# Editing a minibinder against a histidine phosphatase family protein

The target is a histidine phosphatase family protein from the Terrabacteria group.

Target sequence: MMRVTRHTDVWLVRHPQTDWNKERRYQSRSDRPLTDFGRLRLDAIAQRLRRIRFSAIITSELNCTDEVAQAVAAQQIQAPQIVRDARWREADHGDWEGLTYSEVQARYPAQVRQRFGSMWNNRAHGGESVADLWQRVQAAWNDALRQHNGEHLLIVTHATPIQLLLCAMLNLPFEQYWQWRIDLGGITNLDLYPSGAITRVINEVPPLISRA

Starting minibinder: VVRSARDLTRAQLEAMSDEQILVSLAQAVMEVDDSLNYFIRFYKLMDRFDQAKARGGAGVEEQRRALDEMRAMFRDMGLGDDVADALDVLRERV

In silico complex, binder last:
Amino acid sequence: MMRVTRHTDVWLVRHPQTDWNKERRYQSRSDRPLTDFGRLRLDAIAQRLRRIRFSAIITSELNCTDEVAQAVAAQQIQAPQIVRDARWREADHGDWEGLTYSEVQARYPAQVRQRFGSMWNNRAHGGESVADLWQRVQAAWNDALRQHNGEHLLIVTHATPIQLLLCAMLNLPFEQYWQWRIDLGGITNLDLYPSGAITRVINEVPPLISRA
Amino acid sequence: VVRSARDLTRAQLEAMSDEQILVSLAQAVMEVDDSLNYFIRFYKLMDRFDQAKARGGAGVEEQRRALDEMRAMFRDMGLGDDVADALDVLRERV
Repeated sequence: MMRVTRHTDVWLVRHPQTDWNKERRYQSRSDRPLTDFGRLRLDAIAQRLRRIRFSAIITSELNCTDEVAQAVAAQQIQAPQIVRDARWREADHGDWEGLTYSEVQARYPAQVRQRFGSMWNNRAHGGESVADLWQRVQAAWNDALRQHNGEHLLIVTHATPIQLLLCAMLNLPFEQYWQWRIDLGGITNLDLYPSGAITRVINEVPPLISRA
Repeated sequence: VVRSARDLTRAQLEAMSDEQILVSLAQAVMEVDDSLNYFIRFYKLMDRFDQAKARGGAGVEEQRRALDEMRAMFRDMGLGDDVADALDVLRERV
């Protein structure tokens, strides 16, 4: 893992709810619309982050992450650089894409037992293991830190990349990544110094903006 | 299509194999667990239950402990009453 040479402030957001999230369907490569609830959460995220002056925002190229970047950028005094990097995508679900657990269990029962026995090592057919994902996310993270050393950075991504970065920054076993709860619309901060990282916020889901 | 343990009657559960009941419990976890945290924990408990079951009489106490942990997990999730019948049927078969 690359160390920064200057104080570098990184904010990570898991995109808010899509229709497939609400339906409990595996989503990794498919563009799905935010639900009405997801859009309320998107507004709350933009409000919560409005006072942080981001120099850059990175998305995973899915519309649900791009919409967060656009909403946050709209509240910035100076327009941040918006960068799309596919390496920030969720683990590819392969043949499970768009299916529910019930449908996958009925159609591919042996794959279910194998994959959930060790997601680090195993994958749905045509998909990725968590170890595969970590290789590309680590490379993307190192590139981001090199390019934005000493800056404030927002990365809009998915649950597994955030869980693995927490493991990496806190020197925890990667196979235990699943123990981090990262909710839809959850905000995490990694405040980086040459001497190490401070997690100021882990999985903060900002309250919906309500007007009585 | 797998039905949730939350939606099955005692009679329906009694007609199911242990594996079918365990999968119905996994479906119940999936219905409330947006981040797969409890779902992955449940699959580890399923593996522990199955390994103990494969040992026959020597595994009876480990089967009971796995079911006790499942029940505690479902209570923590607010689903304790919803899945009680499924866990009761499994325990009665141990």

All structures and outcomes here are computed predictions, and binding was never measured.

## 1. M46->L

What does leucine do at position 46, in the binder's third helix?

Prediction: Binding is unchanged, and the starting design remains the current lead. Methionine only grazes the target's R113. Branched leucine rests against it, but the closer fit brings no evident benefit.

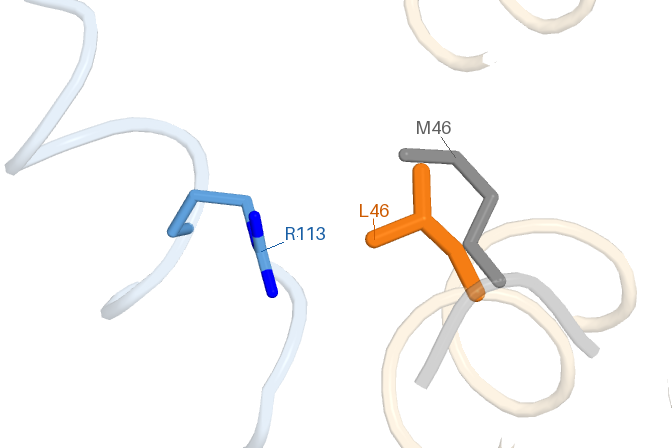
M46->L beside target R113, with the old side chain in gray, the new in orange and target residues in blue. Dashes in these pictures mark polar contacts in a single prediction; the text counts only contacts that most of the models share.

## 2. D33->T

How does neutral threonine fare in the loop before helix 3?

Prediction: The modelled interface deteriorates, so aspartate stays. D33 scarcely reaches target R24, whereas threonine forms a backbone hydrogen bond to it. Meanwhile, binder S35 loses its hydrogen bonds to target R14 and the I182 backbone, suggesting an unfavorable adjustment of the loop.

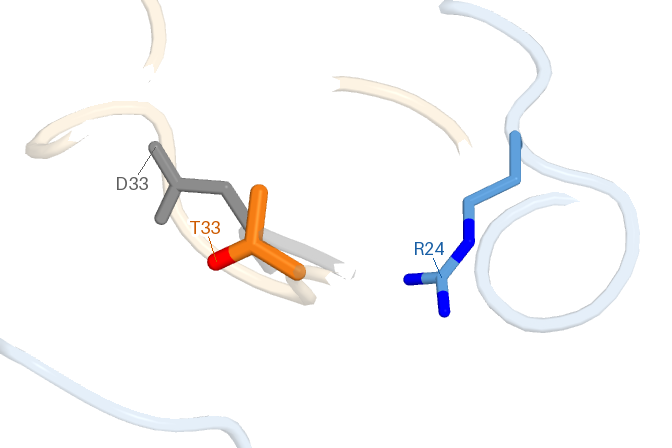
D33->T beside target R24.

## 3. M30->A

What follows from trimming this helix 2 methionine to alanine?

Prediction: Binding improves, and this variant becomes the current lead. Both side chains lie against target Y101, but the smaller may let the neighboring loop settle differently. Binder D33 takes over the salt bridge to target R24 from D34, which now pairs with target R14 and hydrogen-bonds through its backbone to R181. Binder S35 loses its hydrogen bonds here too, so that loss alone cannot explain variant 2.

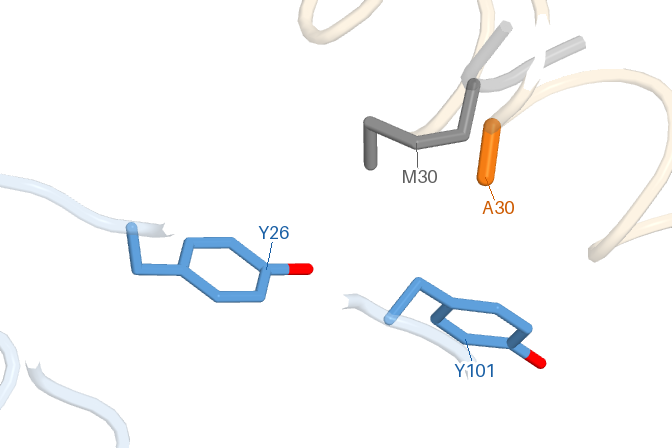
M30->A with target Y26 and Y101.

## 4. Y43->F

Does this helix 3 tyrosine need its hydroxyl?

Prediction: The modelled interface holds steady, and the current lead keeps tyrosine. Phenylalanine gives up the hydrogen bond and packing with target Y101 but still sits against V112, R113 and F116. The ring appears to matter more than the hydroxyl.

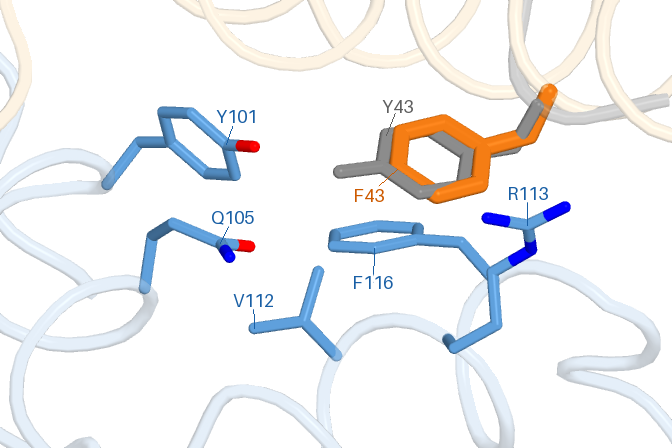
Y43->F among target Y101, V112, R113 and F116.

## 5. I40->L

Does it matter where this helix 3 side chain branches?

Prediction: Binding is unchanged, so isoleucine is retained. Leucine keeps the hydrophobic contacts with target M119 and W178 and also reaches F116. The binder loop gives up its new links, and D34 returns to target R24. Since the result is level, those links may not be the whole reason for variant 3's gain.

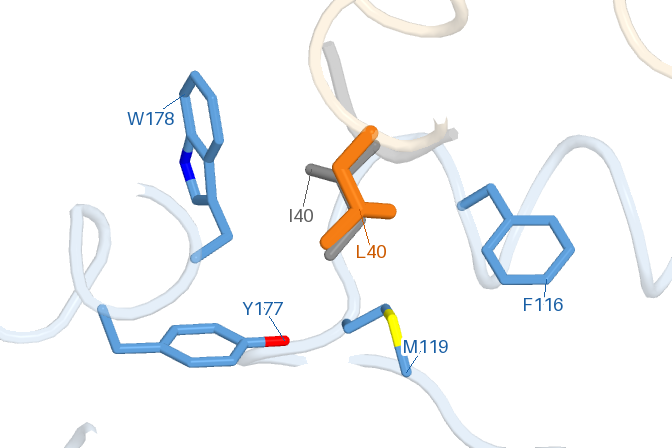
I40->L near target F116, M119 and W178.

## 6. F39->M

What happens when a flexible chain replaces this ring in helix 3?

Prediction: The modelled interface improves, and M39 joins A30 in the current lead. Like phenylalanine, methionine nestles against target Y101 and F116, and binder L36 now meets F116 as well. The slimmer side chain plausibly fits better between the aromatic rings while leaving room for its neighbor.

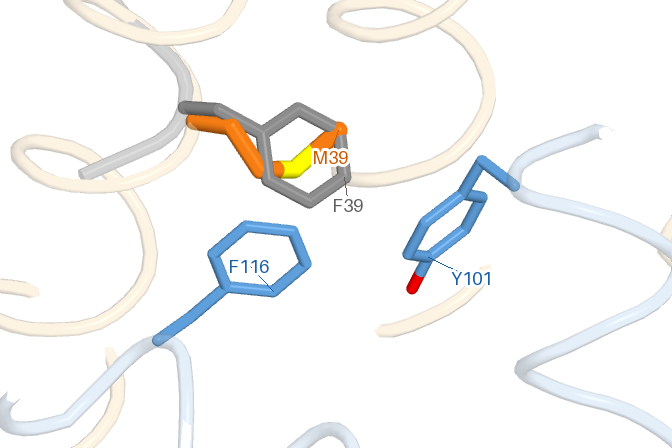
F39->M with target Y101 and F116.

## 7. Y43->R

How does a positive charge fare at position 43?

Prediction: Binding is reduced, and the edit is dropped. Arginine still touches target R113 and F116, but loses tyrosine's contacts with Y101 and V112. It also brings like charge close to R113, a likely source of repulsion. Binder Q27 gains contact with target S102, while the loop again trades its newer links for the pairing of binder D34 with target R24.

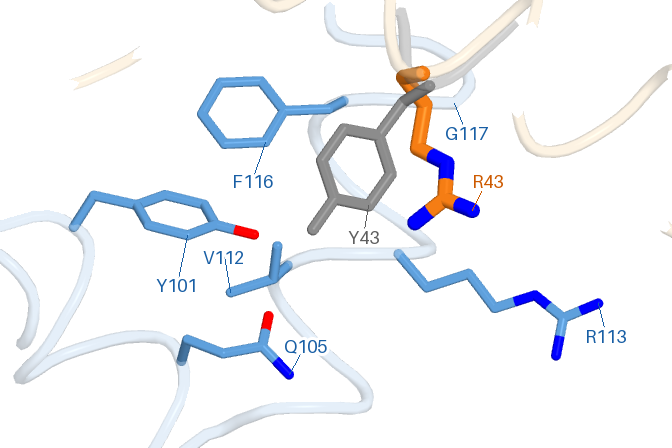
Y43->R among target Y101, V112, R113 and F116.

## 8. I40->V

What if position 40 is one carbon smaller?

Prediction: There is no appreciable change in modelled binding, and I40 stays. Valine covers target M119 and W178, as isoleucine does. Taken with the leucine result, this suggests some latitude among branched hydrophobic residues.

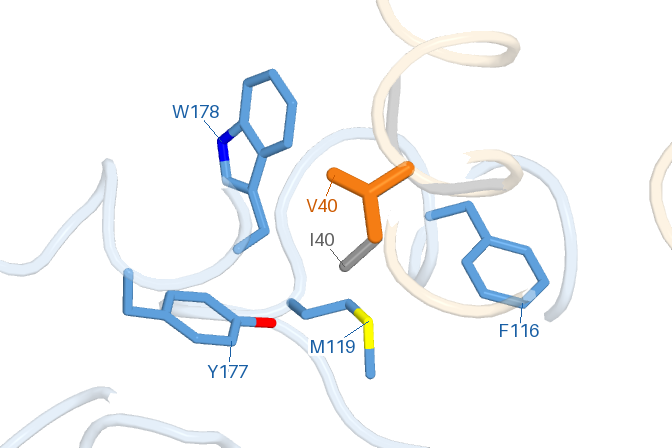
I40->V near target M119 and W178.

## 9. A26->G

What comes of removing this methyl group from helix 2?

Prediction: Binding stays about level, and the current lead keeps alanine. A26 leans on target Y101, which glycine hardly reaches. This small contact seems dispensable.

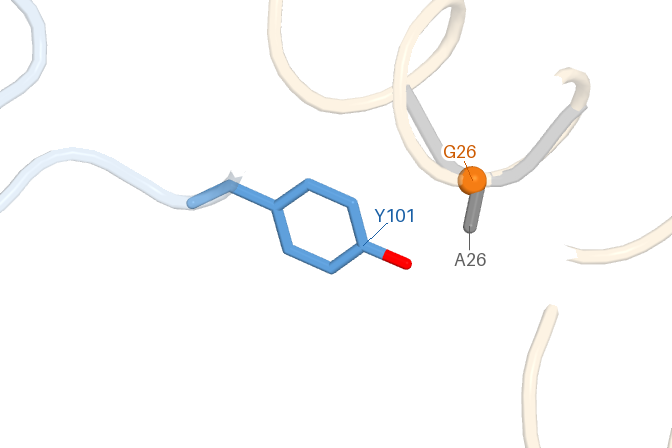
A26->G beside target Y101.

## 10. K44->R

Are lysine and arginine interchangeable at this helix 3 position?

Prediction: The modelled interface is neither better nor worse, so lysine remains. Both long side chains lie along target W178, but only lysine hydrogen-bonds to the target's G117 backbone. That bond apparently adds little.

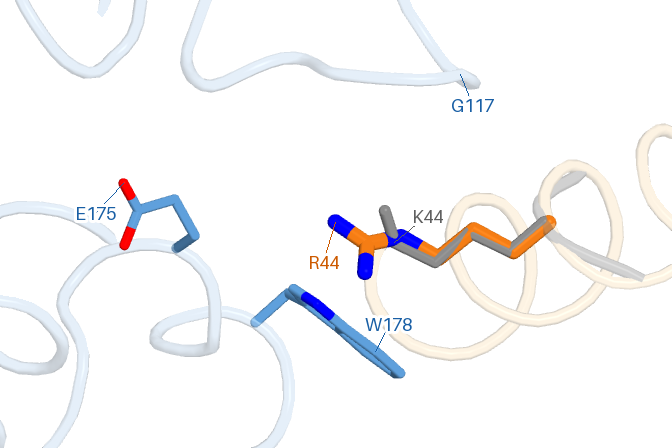
K44->R near target G117 and W178.

## 11. E31->Q

Does this helix 2 glutamate need its charge?

Prediction: Binding is unchanged, and the edit is not carried forward. Position 31 hydrogen-bonds to target R24 through its backbone, which neutral glutamine supplies equally well.

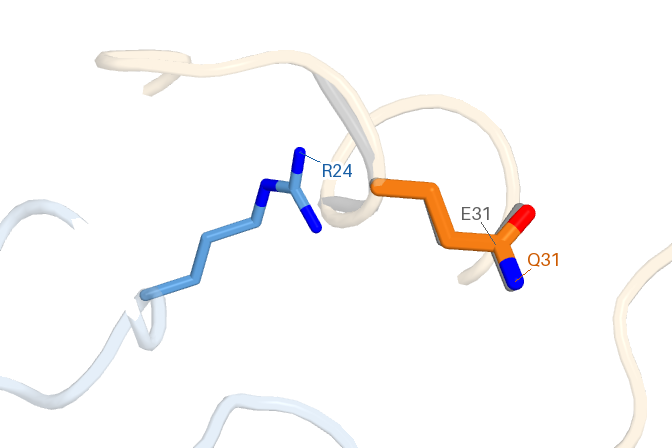
E31->Q beside target R24.

## 12. Y43->W

How does a larger aromatic side chain fare at position 43?

Prediction: Modelled binding is reduced, leaving tyrosine in place. Tryptophan keeps target V112, R113 and F116 but loses Y101. Phenylalanine lost Y101 without penalty, so bulk is the likelier cause. Consistent with this, binder V2 stops packing against target S102, and binder M46 loses the contact it makes with R113 in the current lead.

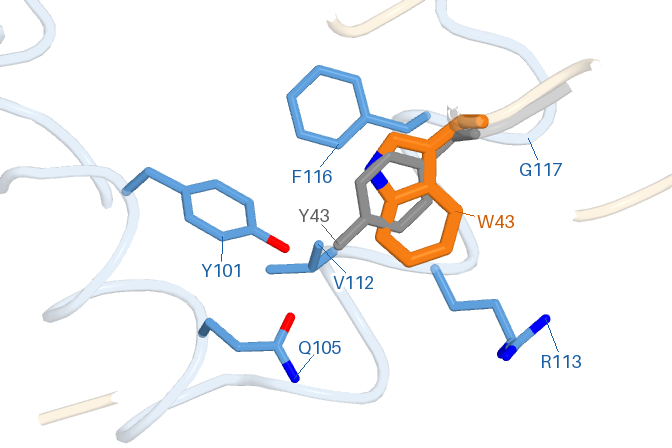
Y43->W among target Y101, V112, R113 and F116.

## 13. E31->D

What about a shorter acid at position 31?

Prediction: The modelled interface is much the same, and E31 is kept. Aspartate preserves the backbone hydrogen bond to target R24, again suggesting that the main chain does the work.

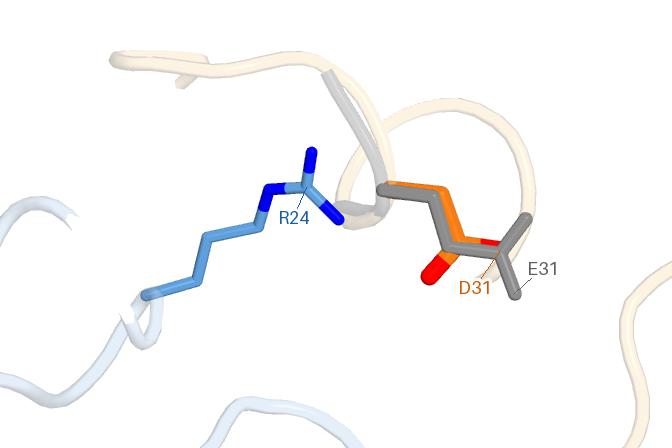
E31->D beside target R24.

## 14. M46->H

What does a polar ring do at position 46?

Prediction: Binding is unchanged, so methionine stays. Histidine lies against target R113 as methionine does, and binder E19 gains a salt bridge to that arginine. The extra pairing brings no clear advantage, perhaps because binder D47 and D50 already offer negative charge there.

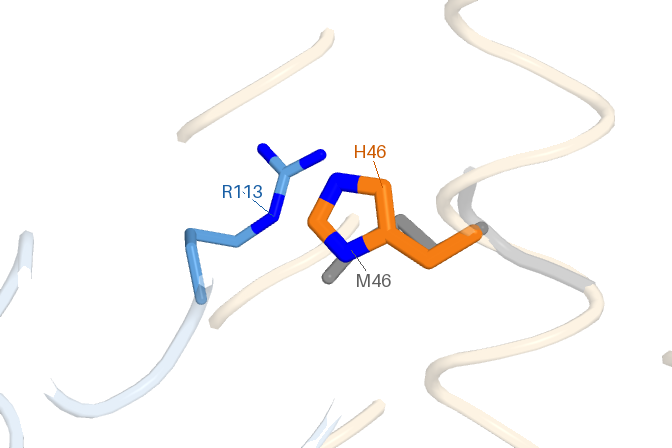
M46->H beside target R113.

## 15. D50->E

What happens when this helix 3 acid is lengthened?

Prediction: Modelled binding holds level, and the current lead retains D50. Either carboxylate forms a salt bridge with target R113, whose flexible side chain can probably accommodate both lengths.

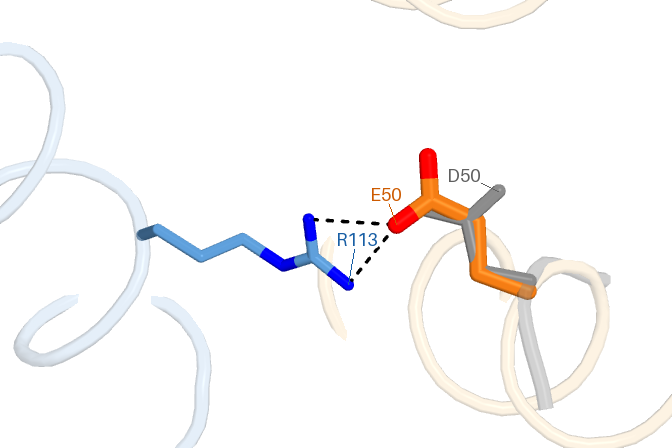
D50->E beside target R113.

## 16. D33->E

How does the same lengthening play out in the loop?

Prediction: Binding is essentially unchanged, and aspartate is kept. Glutamate loses the salt bridge to target R24, only brushing it, and binder D34 stops packing against target R181. Neither contact appears essential.

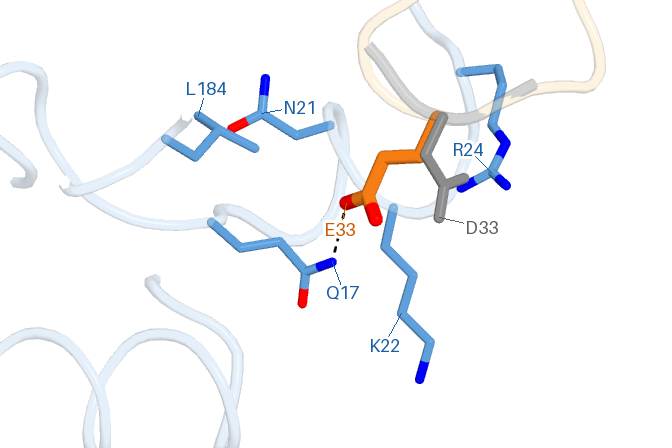
D33->E near target N21, K22 and R24.

## 17. V1->M

Does a longer side chain matter at the binder's N-terminus?

Prediction: The modelled interface shows no real change, so valine remains. Both residues merely skim target S102, leaving side-chain length little to influence.

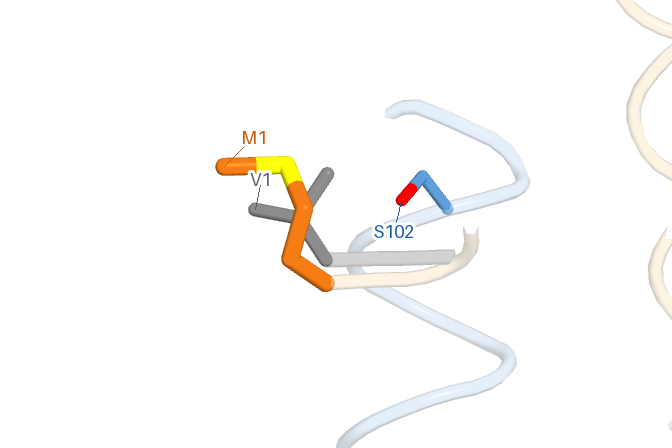
V1->M beside target S102.

## What the target wants from a binder

The best design overall carries M30->A/F39->M. Its predicted binding is far better than that of the starting design, and its interface is modelled with confidence.

Final sequence: VVRSARDLTRAQLEAMSDEQILVSLAQAVAEVDDSLNYMIRFYKLMDRFDQAKARGGAGVEEQRRALDEMRAMFRDMGLGDDVADALDVLRERV

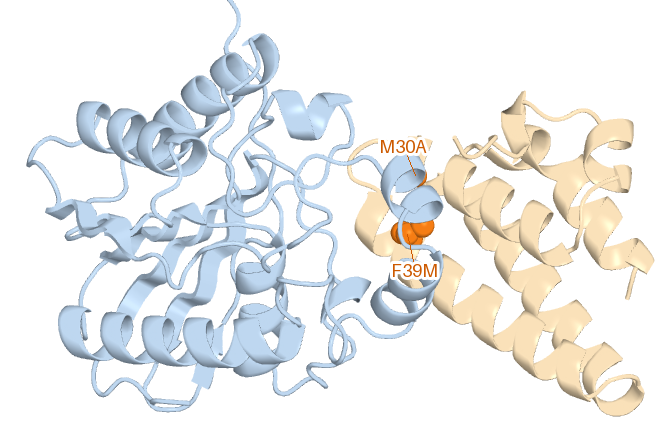
The final complex, with the target in pale blue, the binder in pale orange and the changed side chains as orange spheres.

The predictions favor a hydrophobic binder face against target Y101, F116, M119 and W178. On that face, they prefer small alanine at 30 and flexible methionine at 39, and accept isoleucine, leucine or valine at 40. Position 43 does best with tyrosine or phenylalanine, against target V112, R113 and F116.

Polar contacts surround this core. Binder D47 and D50 pair with target R113, and glutamate also serves at 50. In the loop, D33 meets target R24 and D34 meets R14 and R181, although these pairings can shift without penalty. Binder V2 holds target S102 and Q105, N37 hydrogen-bonds to the backbone of target W178 and W180, and R41 rests on W178, but these positions were not varied.

Binder positions 1, 26, 31, 44 and 46 tolerate the replacements tried. The predictions advise against arginine or tryptophan at 43 and, at least in the starting design, threonine at 33. Overall, they favor compact, adaptable side chains beside the target's aromatic rings and acids facing its arginines.